Mutations in a nanobody directed at a bacterial gene transfer agent family protein

A tryptophan in a loop, flanked by aliphatic side chains from neighbouring helices, marks the site studied here on a bacterial gene transfer agent family protein. The binder was a 118-residue nanobody. All structures and outcomes below were computed, and none was measured.

Target sequence: MMKTGQTRHICFDIGETQFPIRPKMALICQIEDEICGLPQLLQKLRGGEWTLCDLVTLVHIILAEEGASYDYYELGDHILAAGSSVYHEKVTAFIALCLGESFRKE

Starting nanobody sequence: QVQLVETGGGLVQAGGSLRLSCATSGFSIRSAFGGWYRQAPGKERELVASIIPEDYTSYADSVKGRFTISRDNAKNTISLEMNSLKPDDTAVYYCNIKRPFSGGEENWGQGTQVTVSS

A model of the two together, with the target as the first chain:
Amino acid sequence: MMKTGQTRHICFDIGETQFPIRPKMALICQIEDEICGLPQLLQKLRGGEWTLCDLVTLVHIILAEEGASYDYYELGDHILAAGSSVYHEKVTAFIALCLGESFRKE
Amino acid sequence: QVQLVETGGGLVQAGGSLRLSCATSGFSIRSAFGGWYRQAPGKERELVASIIPEDYTSYADSVKGRFTISRDNAKNTISLEMNSLKPDDTAVYYCNIKRPFSGGEENWGQGTQVTVSS
Repeated sequence: MMKTGQTRHICFDIGETQFPIRPKMALICQIEDEICGLPQLLQKLRGGEWTLCDLVTLVHIILAEEGASYDYYELGDHILAAGSSVYHEKVTAFIALCLGESFRKE
Repeated sequence: QVQLVETGGGLVQAGGSLRLSCATSGFSIRSAFGGWYRQAPGKERELVASIIPEDYTSYADSVKGRFTISRDNAKNTISLEMNSLKPDDTAVYYCNIKRPFSGGEENWGQGTQVTVSS
């Protein structure tokens, strides 16, 4: 008997709105088409090979594909105000989740 | 892999119009930072117009109100509509694409000549 696990997601908080983002092939394909393959992207995220603009761009792609279209600079300012490290951890966990890795504690 | 090809340059009289196009292949430009630069003989290359995700645009003061940058994601192209051209706009125009997570690496076309005669 095959067990169906619960879908896991990463919540992105933009102001008072929460976005539960889960792995979907449509989103994965969009990220890979606009940036690079997920294994390489995960290495860049973990290895410090990214800029703050890159982080804002990745979050923007994720939210837009989920139907939320934020102004790029306003999203960037929110990420800076909330703490860029919070969003770095969230996107890193999301990419790892897409690749079947264990979710990150904390 | 990534290729950028500019087209649309040429000779035009002052007051005329041209439309430059930058055809991009090898990746989607949807979330890339794009720009048009120009370089006149003996001058440094200067930014003319830029476009970022959500199609936010920015322009050099010398071209504001006359030039319009745009993005067509379906055709994977970035265009520069140039109106009310002046002799001072004469230059080689280059398109530039900066891909996310590329370490700041930029991609440049070979350039297209724009010549505005008085």

Numbering runs sequentially along each chain and follows no antibody scheme. In the starting model, binder F101 in CDR3 lay among target W50, I35, L41, K44, L45, D54 and L58. CDR1 met the acidic target residues D33 and E34, while CDR2 faced target H60, D71, Y72 and Y73. Every mutation was made in the nanobody, on the best design so far, called the incumbent, and was judged against it.

Trial 1 introduced S28N+R30Q+R99K, and the predicted interaction with the target was essentially unaffected. In CDR1, binder N28 kept the backbone hydrogen bond to target D33 and added another, while the new glutamine gave up the salt bridge to target E34. In CDR3, binder K99 still bonded to the backbone of target I35. Gains and losses may have cancelled, and the starting design remained the incumbent.

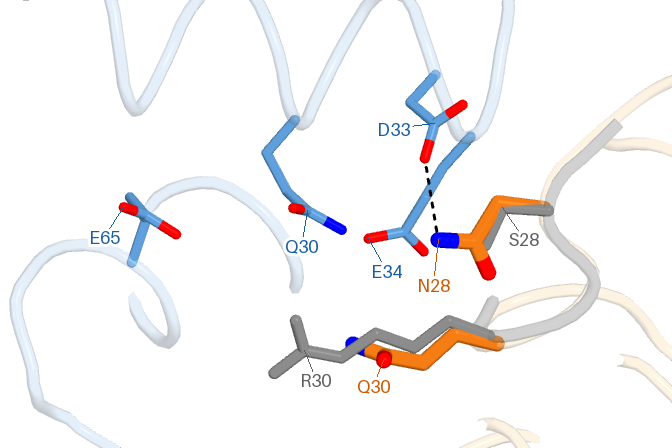
S28N and R30Q near target Q30, D33 and E34, with old side chains in gray, new ones in orange and target residues in blue. Throughout, dashed lines are the polar contacts of just the one model drawn; some don't hold up in repeat predictions, and the text doesn't count them.

Trial 2 made F33R in CDR1, and predicted affinity went up. The phenylalanine had rested against target Y72, whereas the arginine hydrogen-bonded to it. A polar partner may suit that tyrosine, and a positive charge may suit this acidic site. Although binder S31 lost touch with target I61, the variant became the incumbent.

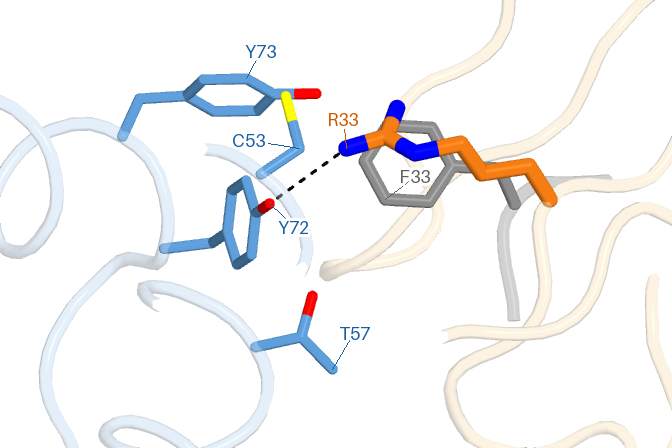
F33R beside target T57, Y72 and Y73.

Trial 3 tested E105A in CDR3, and the modelled grip was about as tight as before. Neither side chain made a lasting contact with the target, which probably explains the indifference. The mutation was not kept.

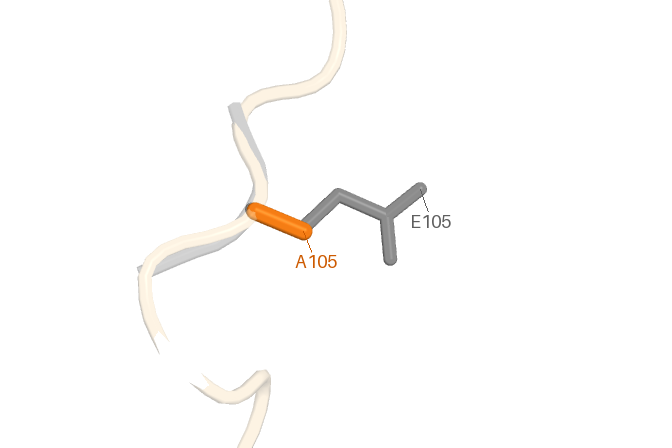
E105A, with no target residue near enough to be drawn.

Trial 4 made S31N in CDR1, and the predicted interaction suffered. Like the serine, the asparagine hydrogen-bonded to target E34, but it leaned on target T57 and I61 instead of lying against E34. The larger amide may fit this spot less well, though the contacts gave no clear cause. The serine stayed.

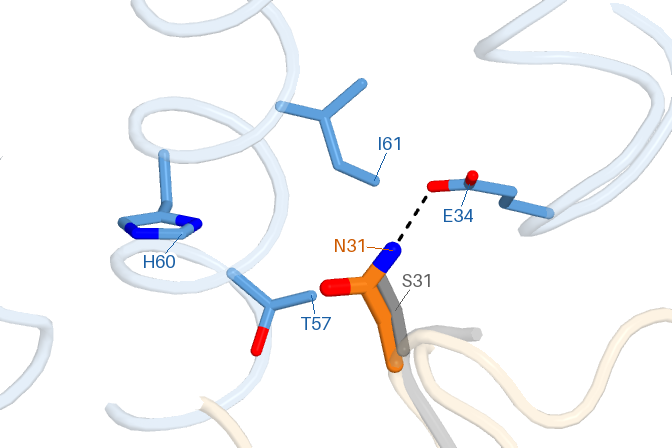
S31N among target E34, T57 and I61.

Trial 5 combined P53A+Y56Q+P100F, and computed affinity went down. In CDR2, binder A53 no longer reached target Y72, and binder Q56 traded the tyrosine's contacts with target D71 and Y73 for one with Y72. In CDR3, binder F100 touched target T57 but not I35. The nanobody also shifted, pulling binder S28 away from target D33 and E34. No single mutation could be blamed, and the set was dropped.

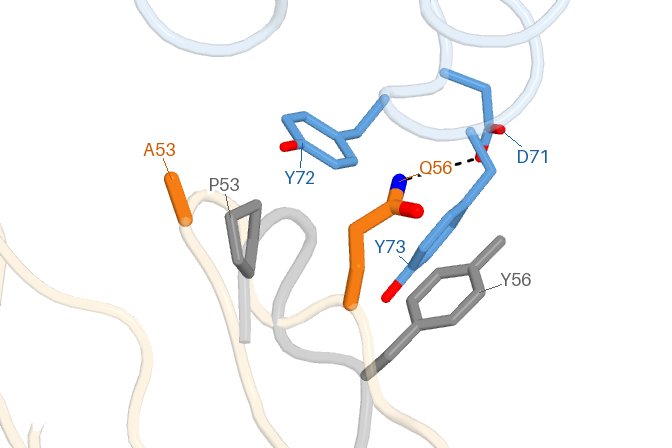
Y56Q and P53A near target D71, Y72 and Y73.

Trial 6 tested F101S, and the predicted grip was far looser. The phenylalanine had filled the largely hydrophobic pocket around target W50, with its backbone hydrogen-bonded to target K44 and D54. With serine, the nanobody could not be placed reliably, presumably because a small polar side chain leaves that pocket empty. The incumbent stood.

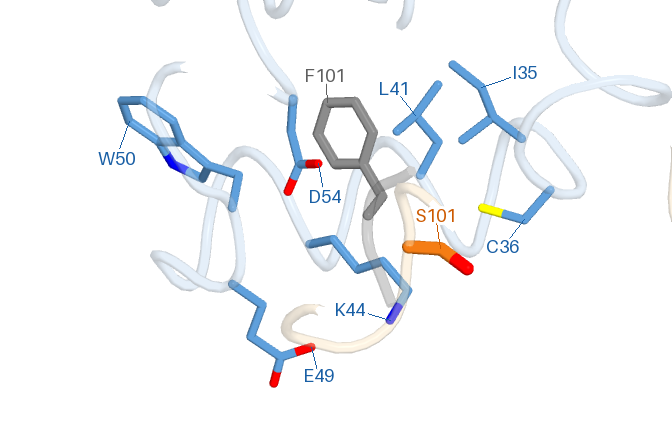
F101S laid onto the incumbent's pose, near target I35, L41, K44 and W50.

Trial 7 made P100F alone, and the modelled interaction suffered badly. The proline had lain against target I35 and T57. The phenylalanine left I35 for target C53, D54 and T57, and binder R33 lost its bond to target Y72. A bulky ring that cannot hydrogen-bond is probably a poor neighbour for an aspartate and a threonine. It was rejected.

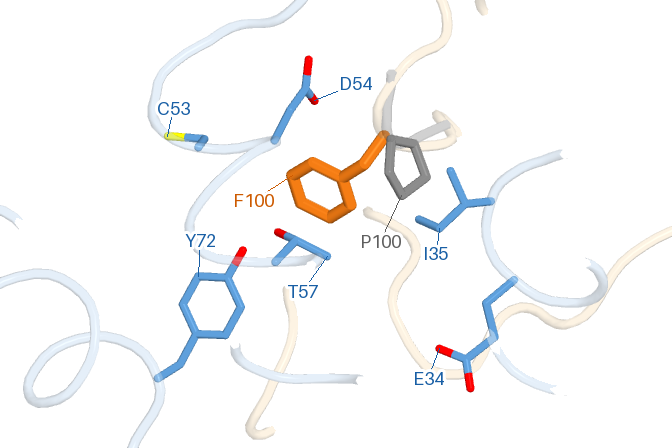
P100F beside target I35, C53, D54 and T57.

Trial 8 tested F101L, and predicted affinity fell sharply. The leucine kept both backbone hydrogen bonds and most of the pocket contacts, but did not reach target L45, and the bond from binder R33 to target Y72 disappeared. Hydrophobicity alone thus seemed insufficient, with the pocket needing the length or flat shape of the ring. Phenylalanine was retained.

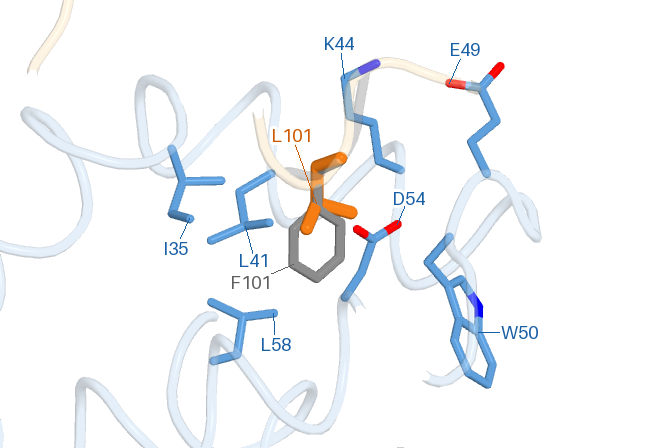
F101L among target I35, L41, W50 and L58.

Trial 9 made F101E, and the computed grip was much looser. No dependable binding arrangement emerged. A carboxylate in the ring's place would be buried among apolar side chains and near target D54, which is likely to be costly. The incumbent was unchanged.

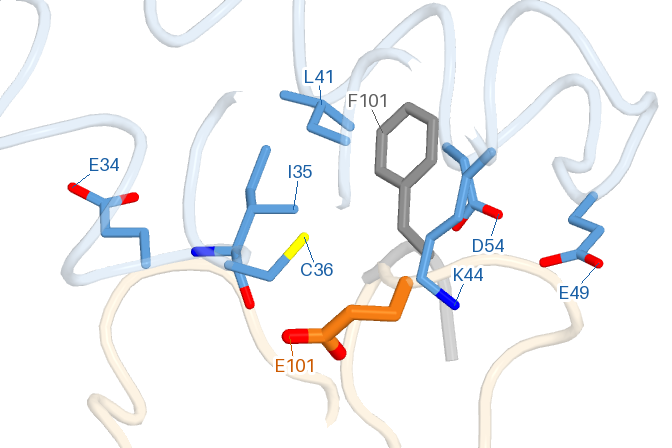
F101E laid onto the incumbent's pose, near target I35, L41, K44 and D54.

Trial 10 combined S28I+E54T+F101K, and the predicted interaction suffered heavily. The position of the nanobody became uncertain, so new contacts could not be assigned. Putting a charge in place of binder F101 was a plausible cause, but the mutations facing target D33 and H60 may have contributed. None was kept.

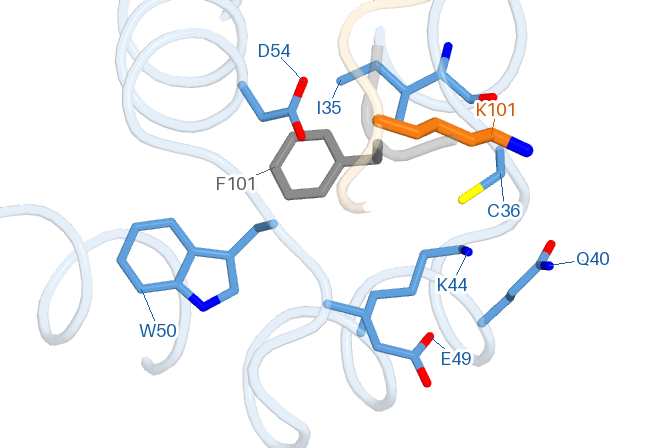
F101K laid onto the incumbent's pose, near target I35, K44, W50 and D54.

Trial 11 tested E54F in CDR2, and predicted affinity held roughly steady. The glutamate had hydrogen-bonded to target H60 and the backbone of Y72, but sat close to the like charge of target D71. The phenylalanine simply lay against H60 and Y72. Relief of repulsion and the ring's packing may have offset the lost bonds. The incumbent stayed in place.

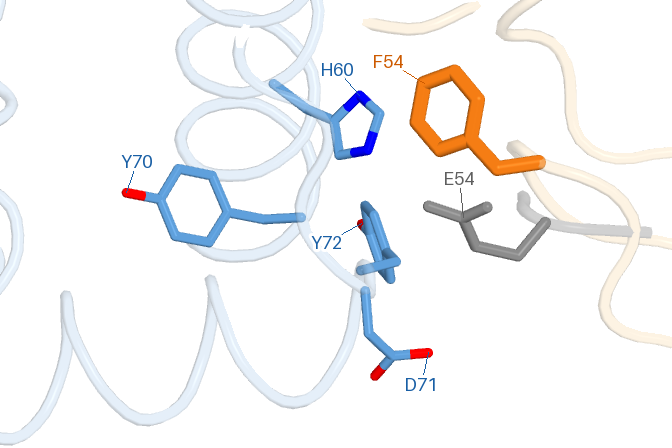
E54F near target H60, D71 and Y72.

Trial 12 combined P53M+E54G+P100H, and the modelled grip was tighter. Binder M53 added target H60 to the proline's contact with Y72. Binder G54 made no steady contact, which removed the glutamate's bonds along with its charge near target D71. Binder H100 lay against target C53, D54 and T57, as phenylalanine had, but also hydrogen-bonded to D54 and T57, which may explain how a ring could be accommodated there. Binder R33 lost its bond to target Y72. The credit could not be divided, and all three mutations entered the incumbent.

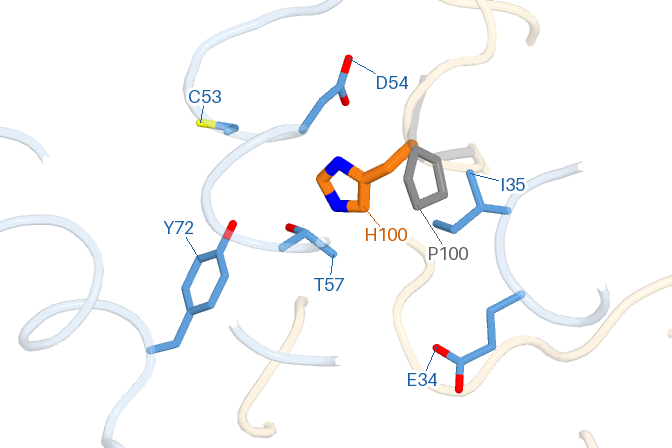
P100H beside target C53, D54 and T57.

Trial 13 applied F101S to this new incumbent, and the predicted interaction suffered severely. Again the model gave no trustworthy placement. The hydrogen bonds available to binder H100 apparently could not make up for a vacant pocket next door, and the mutation was discarded.

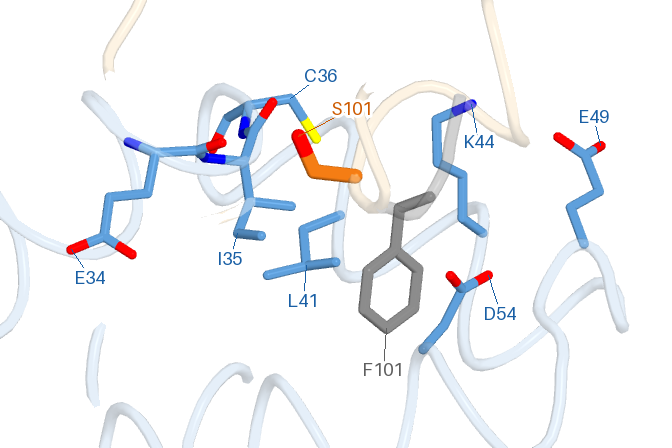
F101S laid onto the incumbent's pose, near target I35, L41, K44 and D54.

Trial 14 combined S28R+Y56I+F101Y, and computed affinity dropped steeply. The complex had no well-defined arrangement. A tyrosine hydroxyl may be unwelcome in the apolar pocket, but isoleucine also could not supply the bond from binder Y56 to target D71, and arginine added bulk facing target D33. The causes were inseparable, and the incumbent stood.

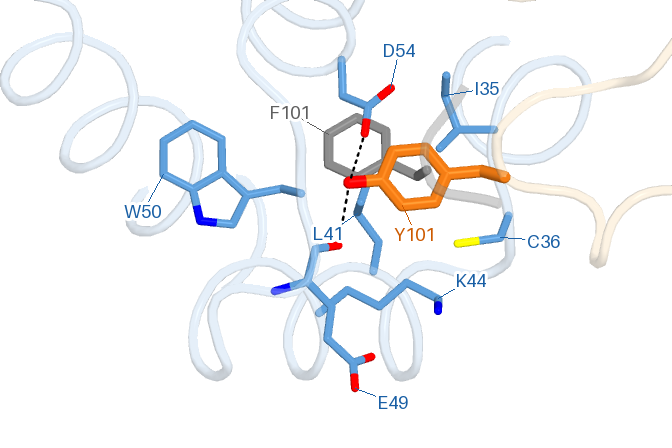
F101Y near target I35, L41, K44 and W50.

Trial 15 combined S31Y+Y56M+F101E, and the predicted grip was far looser. The nanobody again lacked a reliable placement. Glutamate at binder position 101 had done this by itself in trial 9, so little could be learned about the other two mutations. All were dropped.

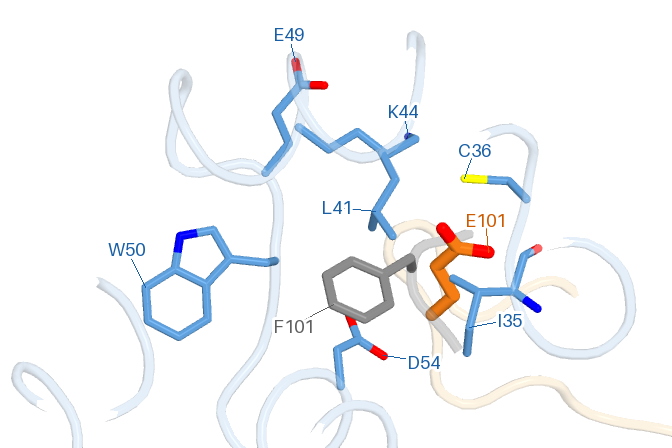
F101E near target L41, K44, W50 and D54.

Trial 16 made M53L in CDR2, and the modelled interaction benefited. Leucine touched target H60 and Y72 just as methionine had, so the contacts did not explain the gain. A branched, less flexible side chain may settle against those rings more readily. This variant became the incumbent.

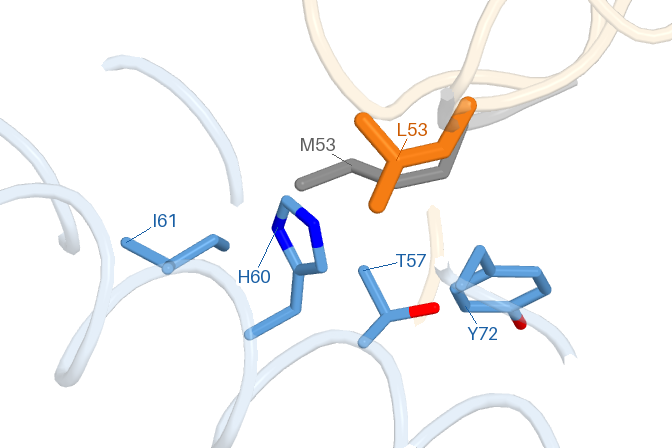
M53L beside target H60 and Y72.

Trial 17 combined R30W+L53T+F101L, and predicted affinity went down greatly. No credible arrangement was found. The set removed the charge paired with target E34, shortened the side chain against target H60 and Y72, and repeated a pocket mutation that had fared badly alone. The losses may have compounded, and the set was rejected.

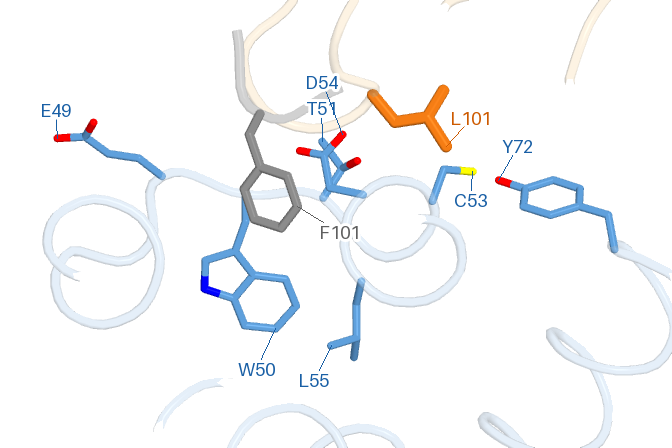
F101L laid onto the incumbent's pose, near target W50, C53 and D54.

Trial 18 tested Y56D in CDR2, and the computed grip was looser. The tyrosine had hydrogen-bonded to target D71 and packed against both D71 and Y73. The aspartate touched only Y73, as binder I52 now did too. A short acid is probably ill suited to a position facing another acid, and the tyrosine was kept.

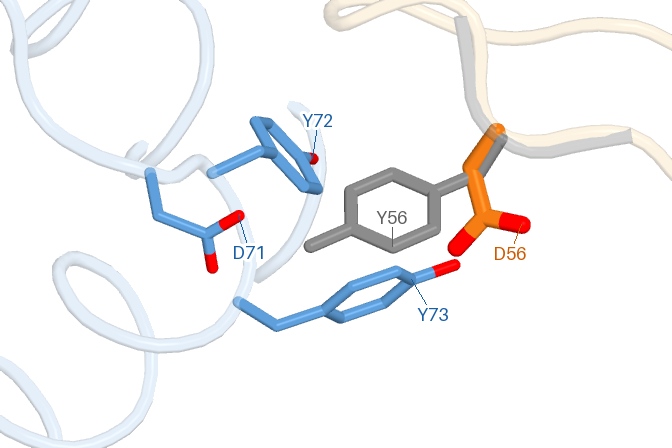
Y56D near target D71, Y72 and Y73.

Trial 19 made R30G in CDR1, and the predicted interaction suffered. Glycine lost the salt bridge to target E34 and only grazed that residue, although binder S31 gained a backbone bond to it. The bridge had also been lost in trial 1 without a net penalty, so either the companion mutations compensated there or glycine's flexibility carried a cost of its own. The arginine stayed.

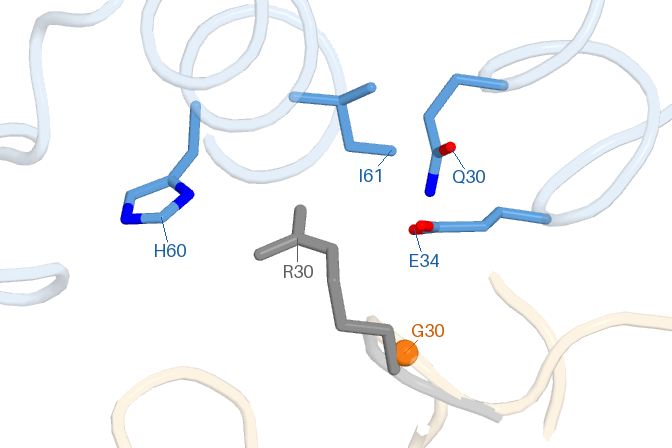
R30G near target Q30 and E34.

The best design overall was that of trial 16, which differed from the start by F33R+P53L+E54G+P100H. It was predicted to bind far better than the starting nanobody, and its interface was modelled with confidence.

Final nanobody sequence: QVQLVETGGGLVQAGGSLRLSCATSGFSIRSARGGWYRQAPGKERELVASIILGDYTSYADSVKGRFTISRDNAKNTISLEMNSLKPDDTAVYYCNIKRHFSGGEENWGQGTQVTVSS

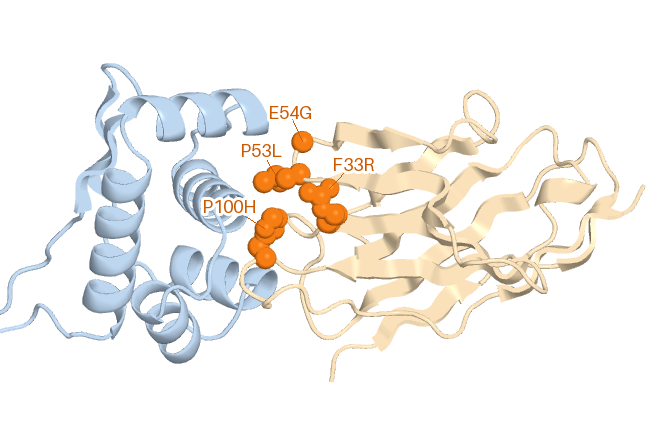
The whole final complex, with the target in pale blue, the nanobody in pale orange and side chains that differ from the start as orange spheres.

Above all, the predictions favored phenylalanine at binder position 101, filling the pocket around target W50. Serine, leucine and glutamate each carried a large predicted penalty there, while lysine and tyrosine appeared only in combinations that fared very poorly. At binder position 100, they favored histidine bonding to target D54 and T57, though only as part of a combination, and disfavored phenylalanine.

In CDR2, they favored leucine at position 53 against target H60 and Y72, and tyrosine rather than aspartate at position 56 beside target D71. Binder E54 and E105 were dispensable. In CDR1, they favored arginine over glycine at position 30 and a small serine at position 31, both facing target E34, along with arginine at position 33, although it made no steady contact in the final model. Binder S28 and R99 held the target backbone at D33 and I35, and tolerated asparagine and lysine in one combination. Overall, the modelled site preferred a closely fitting apolar ring in its pocket, with hydrogen-bond donors and positive charge facing the acids around it.